# Editing a minibinder against a putative Desulfovibrionaceae endonuclease

A tryptophan on a strand near the N terminus stood out at this site, among tyrosines and many positively charged side chains. The target was a putative endonuclease from Desulfovibrionaceae, paired with a 94-residue minibinder. All complexes were modelled, so structures and binding outcomes alike are predictions, not measurements.

Target sequence: MKTWYVYLLRCNDNSLYCGVTTDPARRLEEHNNGGKKGAKYTRSRRPVEIEAAEPLPNKTSAYKLEYAVKQKPSTQKAAFLRKTALKMRSEFKQEDESSQNN

Starting binder: GLSKKEKKAELKRRGKTILDNIKEENKKKGLKNPHKKLSKEIKKLFDELGIGDDDEQAEFITGFSDQVFDNDDIFLDDYDVDEALDIGLDYLED

Here is the predicted structure of the unmutated complex.
Amino acid sequence: MKTWYVYLLRCNDNSLYCGVTTDPARRLEEHNNGGKKGAKYTRSRRPVEIEAAEPLPNKTSAYKLEYAVKQKPSTQKAAFLRKTALKMRSEFKQEDESSQNN
Amino acid sequence: GLSKKEKKAELKRRGKTILDNIKEENKKKGLKNPHKKLSKEIKKLFDELGIGDDDEQAEFITGFSDQVFDNDDIFLDDYDVDEALDIGLDYLED
Repeated sequence: MKTWYVYLLRCNDNSLYCGVTTDPARRLEEHNNGGKKGAKYTRSRRPVEIEAAEPLPNKTSAYKLEYAVKQKPSTQKAAFLRKTALKMRSEFKQEDESSQNN
Repeated sequence: GLSKKEKKAELKRRGKTILDNIKEENKKKGLKNPHKKLSKEIKKLFDELGIGDDDEQAEFITGFSDQVFDNDDIFLDDYDVDEALDIGLDYLED
């Protein structure tokens, strides 16, 4: 099973694009240089760069976090992503190791 | 049973129908999260066809969704659905 990431790209117009991927470096290259494999939003806003990328324990958590990040104001997205991903990873690890409590 | 090539063709045809239906539903009544609904319906289609592993399915969904939604998960005005599906299909390789 591959690690899933939620990531934020800073576009050339200073907007942020949020997505999910198993490989942020590959995905960044696709957005900047992959022709049609990027996203329609980022094609007209190249170059883009990774502002934040966080691993999640599974793709379900990644999709949930992506949705939540998108709801935040742009100025809050990176901090929210970092903090919430850390919390989700911590809760998953705690849940997995504390199964003996139930 | 269907060959892998035939399953990919079916995925494209039914993926287009799924997208059109969700767009119409969104236009008529406003969906809370059309991106999530599209992802769920495409995942069901993958399960039915038995094609792609979990990672390939997710890459398809992400690649396809990146072509049809803007940064706020609002449907774009101007996209080619066949192109969007072809971009998703490139993640299934073979």

Initially, binder helix 3 and the following loop made most of the contacts. Each candidate was built on the best design so far, the working design, and compared with it.

## 1. Tyr91→Asp

Binder Tyr91, in helix 4, hydrogen-bonded to target Glu30. Aspartate was predicted to be very unfavorable for binding. The binder could no longer be placed reliably, perhaps because a hydrogen-bond donor had become an acid that repelled Glu30.

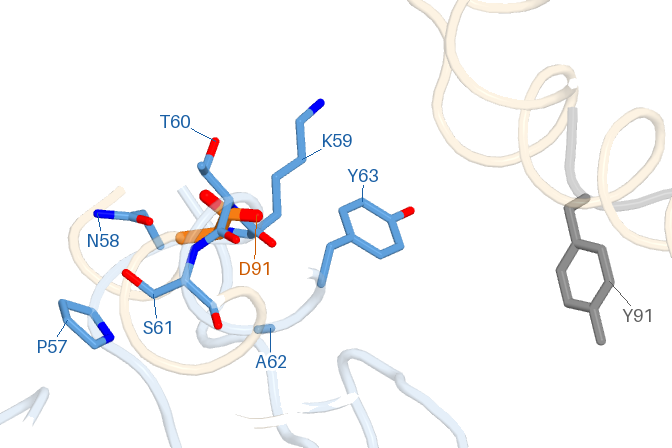
Tyr91→Asp overlaid on the earlier pose, with the old side chain gray, the new one orange, and target residues including Lys59, Thr60 and Tyr63 blue. Here and below, any dashes link polar atoms that lie close in one sampled model; some don't hold up in repeat predictions, and the text doesn't count them.

## 2. Asp73→Lys

Binder loop residue Asp73 formed a salt bridge with target Lys70. Against the working design, the lysine variant's modelled binding was inferior. Its placement was uncertain, plausibly because two positive charges now met.

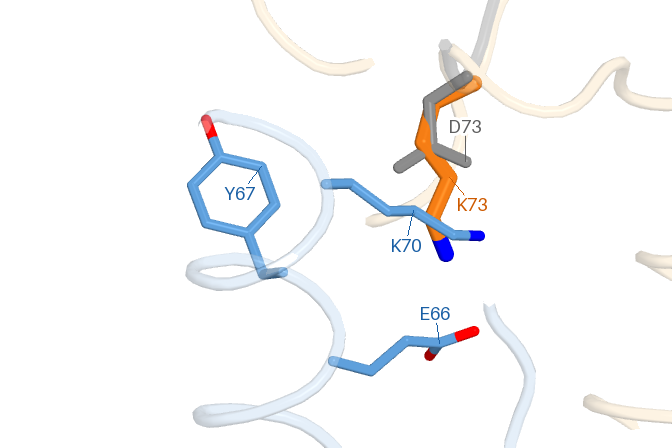
Asp73→Lys with target Glu66, Tyr67 and Lys70.

## 3. Asp90→Glu

Binder Asp90, in helix 4, rested against target Lys37. Predicted affinity stayed about the same, and the edit was dropped. Glutamate made a salt bridge to Lys37, while others formed or broke elsewhere, apparently with little net effect.

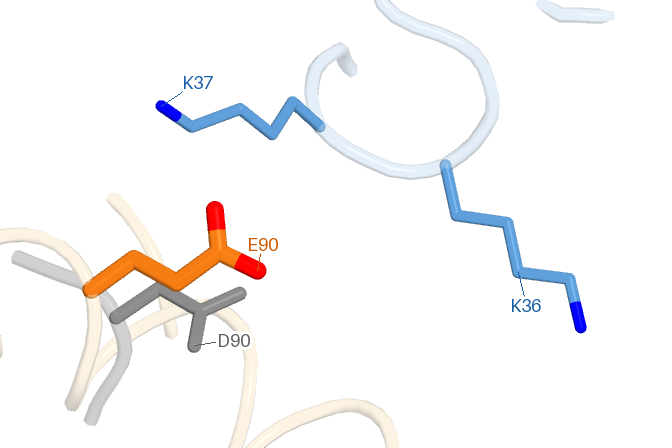
Asp90→Glu with target Lys36 and Lys37.

## 4. Gly63→Gln

Binder Gly63, in helix 3, had no lasting target contact. The glutamine variant's computed binding was judged better, and it became the working design. Gln63 hydrogen-bonded to target Arg27 and may also have steadied the helix, since glycine is a poor helix former.

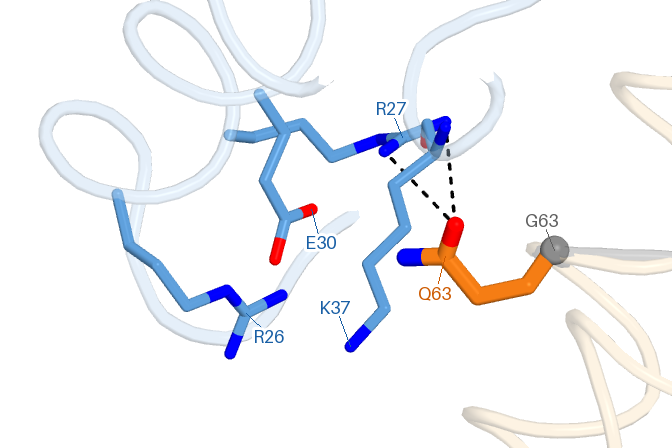
Gly63→Gln with target Arg26, Arg27, Glu30 and Lys37.

## 5. Asp66→Trp and Asn71→Glu

Binder Asp66, in helix 3, paired with target Arg27 and hydrogen-bonded to target Tyr17. Binder loop residue Asn71 hydrogen-bonded to target Tyr41 and the Leu16 backbone. Together, the edits were predicted to be strongly unfavorable. No dependable complex emerged. Added bulk or misplaced charge could have disrupted this polar network.

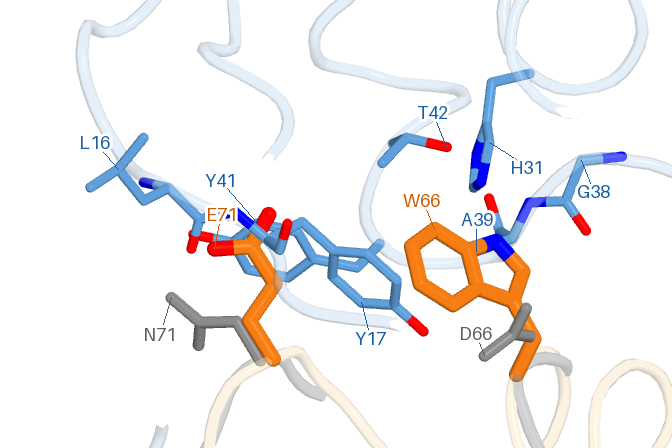
Asp66→Trp and Asn71→Glu overlaid on the earlier pose, near target Leu16, Tyr17 and Tyr41.

## 6. Ser39→Val

Binder Ser39, in helix 2, made no consistent target contact. Modelled binding with valine was far inferior. Valine found no partner either, and binder Asp66 lost its backbone hydrogen bond to target Lys40, suggesting an indirect effect.

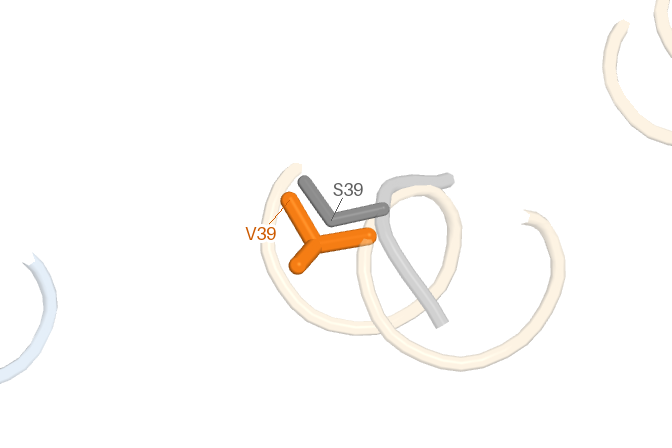
Ser39→Val, with no target residue close enough to draw.

## 7. Thr62→Ile

Binder Thr62, in helix 3, lay against target Val20. Predicted affinity went up with isoleucine, and the edit was kept. Ile62 reached target Trp4 as well as Val20, so a larger, nonpolar side chain probably suited this hydrophobic patch.

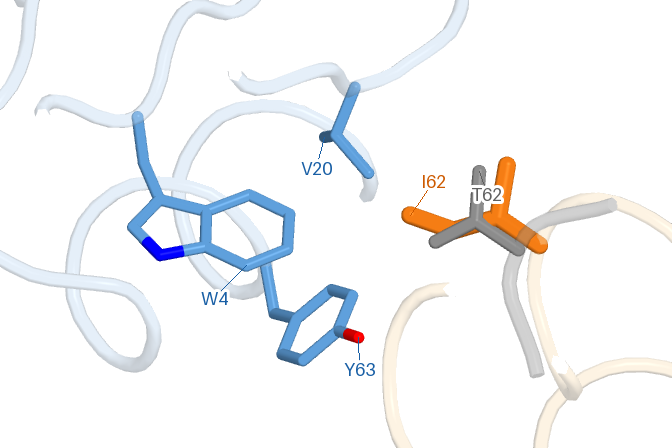
Thr62→Ile with target Trp4, Val20 and Tyr63.

## 8. Leu76→Glu

Binder loop residue Leu76 leaned on target Lys40. The glutamate variant's computed binding was judged worse. Glu76 touched that lysine without forming a salt bridge, perhaps giving up hydrophobic contact for little return.

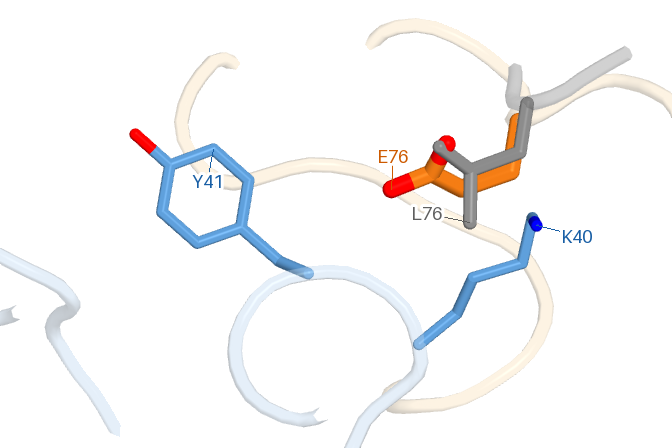
Leu76→Glu with target Lys40 and Tyr41.

## 9. Ser39→Val

Binder Ser39 still lacked a steady target partner with Ile62 in place. Valine was again predicted to be very unfavorable. The contacts did not change and offered no explanation.

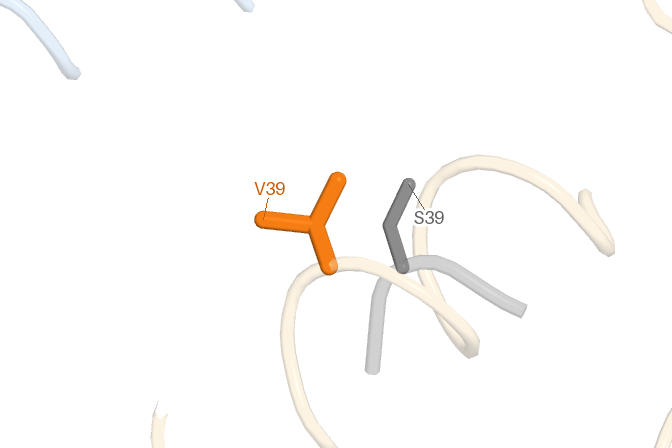
Ser39→Val, with no target residue within drawing range.

## 10. Asn71→His and Asp73→Glu

Binder Asn71 hydrogen-bonded to target Leu16 and Tyr41, while binder Asp73 paired with target Lys70. The candidate's modelled binding was far inferior. Glu73 kept the salt bridge, whereas His71 stayed against target Tyr17 and Tyr41 but lost the hydrogen bonds. That pointed toward position 71, though neither edit was tested alone.

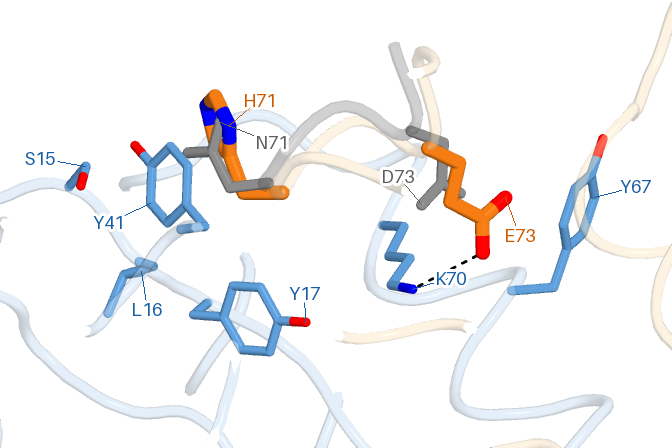
Asn71→His and Asp73→Glu with target Leu16, Tyr17, Tyr41 and Lys70.

## 11. Lys40→Asp

Binder Lys40, in helix 2, had no persistent target contact. Predicted affinity rose with aspartate, which was carried forward. Asp40 made no steady contact either, but reversing the charge may have suited this positively charged site.

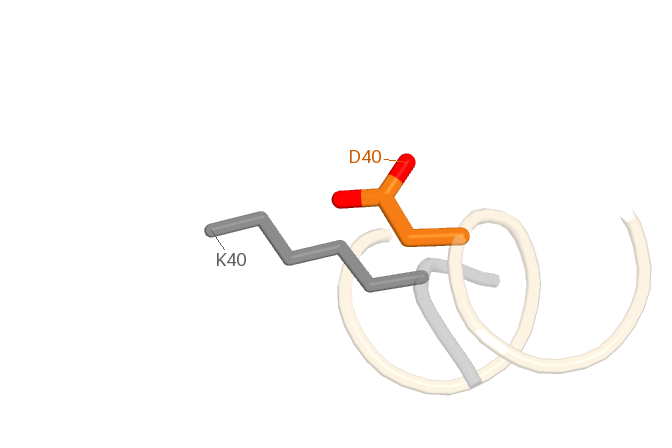
Binder Lys40→Asp, with no target residue near enough to show.

## 12. His35→Lys

Binder His35, in helix 2, only grazed target Glu66 and Lys70. The lysine variant's computed binding was judged far worse. Lys35 formed a salt bridge with Glu66 but sat near Lys70, whose repulsion may have outweighed the gain in this pose.

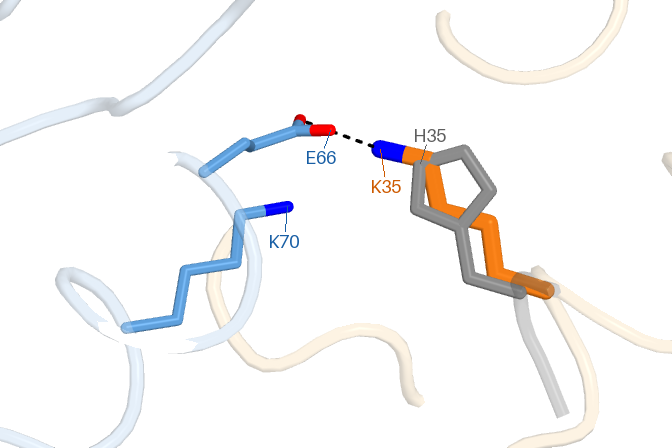
His35→Lys with target Glu66 and Lys70.

## 13. Lys36→Leu and Leu76→Glu

Binder Lys36, in helix 2, had no regular target partner, and binder Leu76 touched target Lys40. The pair was predicted to be favorable, and both edits were kept.

The binder shifted its pose. Leu36 settled against target Thr60, Tyr63 and Lys64, and Glu76 now formed a salt bridge with target Lys40. Binder Lys32 gained contact with target Tyr67, while binder Asp66 lost some of its partners. Leucine plausibly anchored helix 2 on the aromatic ring and nearby aliphatic carbons. The earlier loss with Glu76 alone supported that reading, but Leu36 was never tested separately.

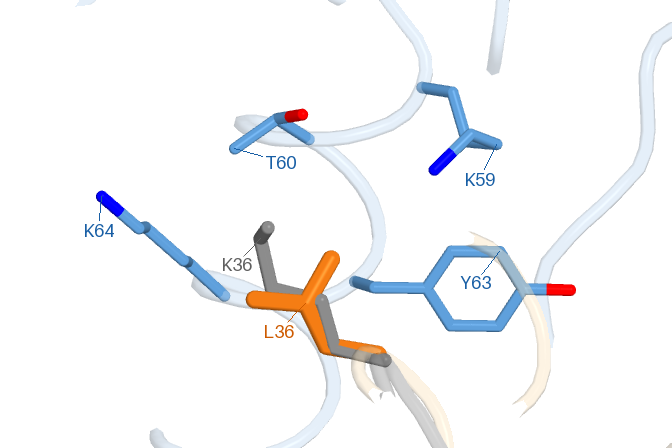
Lys36→Leu, with the old binder overlaid on the new pose, beside target Lys59, Thr60, Tyr63 and Lys64.

## 14. Lys43→Asp and Ile74→Lys

Binder Lys43, in helix 2, brushed target Lys59, while binder loop residue Ile74 had no stable target contact. The candidate's modelled binding was inferior. Asp43 formed a salt bridge with Lys59 and Lys74 found no partner, while binder Ile62 lost target Val20, a possible source of the penalty.

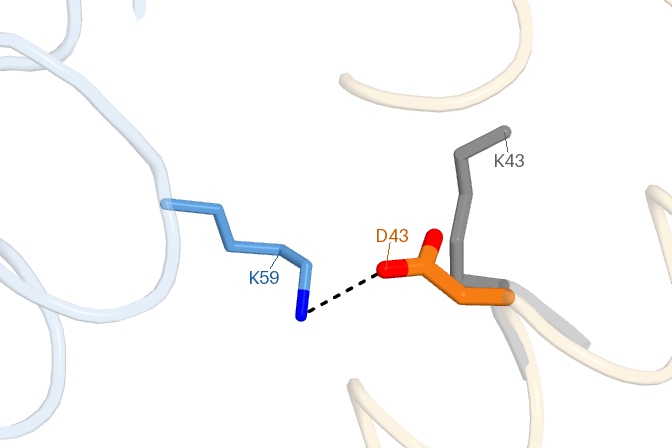
Lys43→Asp with target Lys59.

## 15. Lys43→Asp

Here only binder Lys43, at the fringe of target Lys59, was changed. Predicted affinity went down. Asp43 again paired with Lys59, but binder Asp40 lost the salt bridge it had by then acquired to that lysine. Binder Ile61 and Ile62 also lost target Tyr63 and Val20, respectively. The acids may have competed for one partner at the expense of packing.

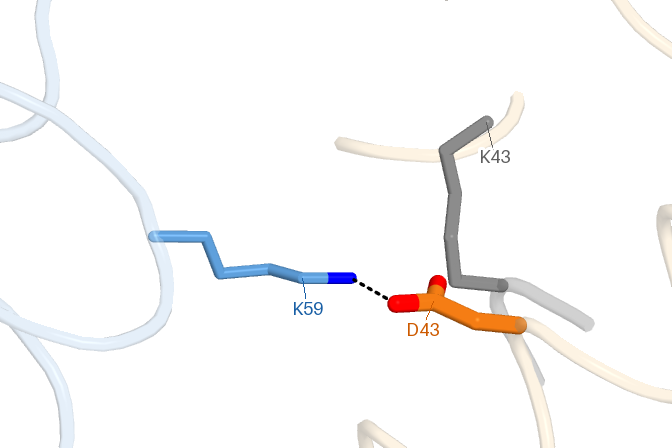
Lys43→Asp beside target Lys59.

## 16. His35→Lys and Ser39→Val

Binder His35 now touched target Tyr63 and hydrogen-bonded to target Glu66. Binder Ser39 also touched Tyr63 and hydrogen-bonded to target Lys59. Computed binding was judged better, and both edits joined the working design.

Lys35 lay along Tyr63 and formed a salt bridge with Glu66, though still near target Lys70. Val39 nestled against Lys59 and Tyr63. Each edit had fared far worse alone, before the pose shifted. Helix 2's closer approach probably gave them a useful surface, although they may also have depended on each other.

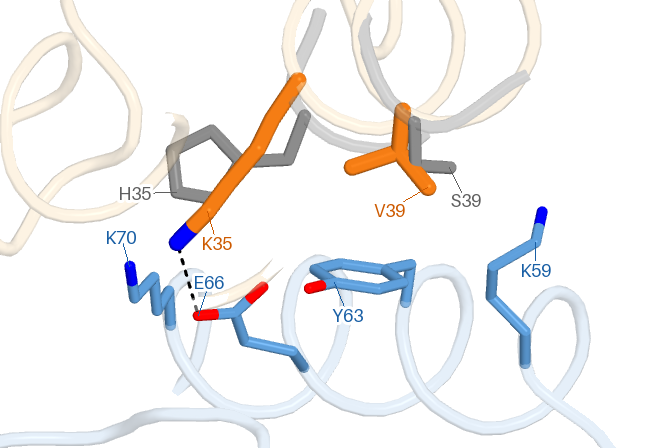
His35→Lys and Ser39→Val with target Lys59, Tyr63, Glu66 and Lys70.

## 17. Asp73→Asn

Binder Asp73 paired with target Lys70 but also sat near target Glu66. Asparagine was predicted to be roughly neutral for binding and was not kept. It hydrogen-bonded to Lys70, and relief from Glu66's repulsion may have offset the lost salt bridge.

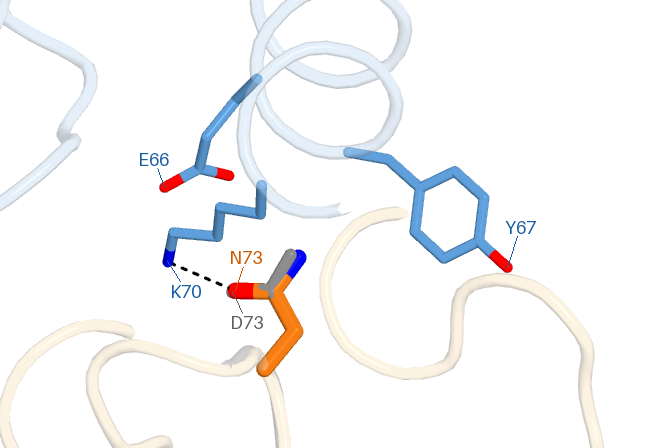
Asp73→Asn with target Glu66, Tyr67 and Lys70.

## 18. Asn33→Tyr

Binder loop residue Asn33 rested on target Tyr67. The tyrosine variant's modelled binding was essentially indistinguishable, so asparagine stayed. Tyr33 additionally reached target Lys64, but binder Lys32 lost its hold on Tyr67, suggesting an even trade.

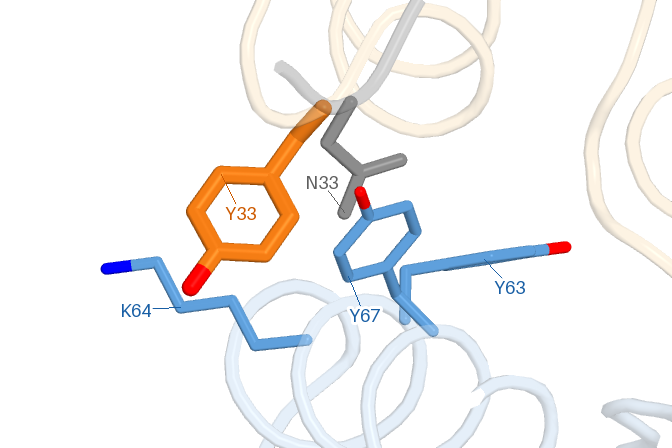
Asn33→Tyr with target Tyr63, Lys64 and Tyr67.

## 19. Asp55→Thr

Binder Asp55, in helix 3, formed a salt bridge with target Lys2. Predicted affinity stayed about level, and aspartate was retained. Threonine hydrogen-bonded to Lys2, apparently an adequate substitute.

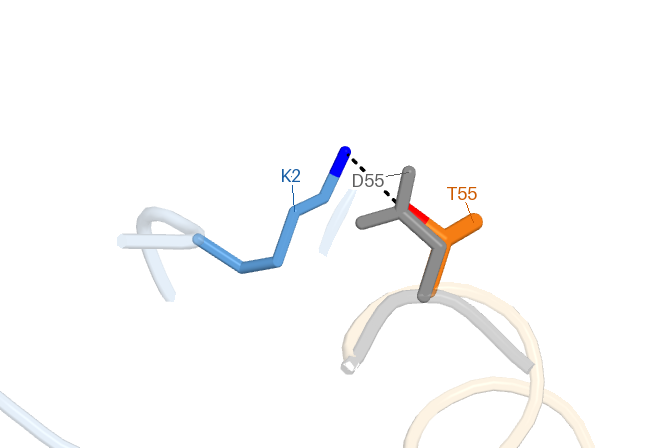
Asp55→Thr with target Lys2.

## The final design and what the target wants

Candidate 16 was the overall best, with far better predicted binding than the start. It carried His35→Lys, Lys36→Leu, Ser39→Val, Lys40→Asp, Thr62→Ile, Gly63→Gln and Leu76→Glu.

Final binder: GLSKKEKKAELKRRGKTILDNIKEENKKKGLKNPKLKLVDEIKKLFDELGIGDDDEQAEFIIQFSDQVFDNDDIFEDDYDVDEALDIGLDYLED

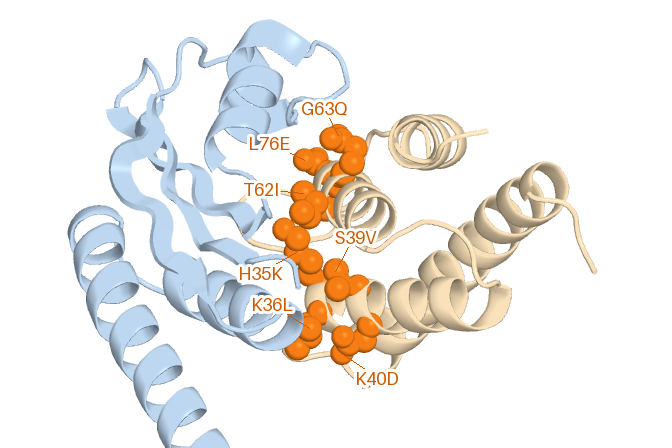
The final complex, with the target pale blue, the binder pale orange, and side chains that differ from the start as orange spheres.

The predictions favored aliphatic side chains on two patches: binder Ile62 against target Trp4 and Val20, and binder Leu36 and Val39 around target Tyr63. Nearby, they favored complementary charges, with binder Lys35, Asp40 and Glu76 facing target Glu66, Lys59 and Lys40, respectively. Lys35, Val39 and Glu76 appeared in improved designs only with Leu36 and the shifted pose.

The favored designs also held a polar framework: binder Gln63 at the target Lys37 backbone, Asp66 at target Arg27, Asn71 at the target Leu16 and Cys18 backbone, and Tyr91 at target Glu30. Binder positions 55 and 73 accepted either aspartate or a small neutral hydrogen-bonding residue.

The predictions argued against an acid at binder position 91, a lysine at 73, or a competing acid at 43, and suggested caution at 66 and 71. A new salt bridge alone did not ensure better predicted binding, especially when existing packing was lost.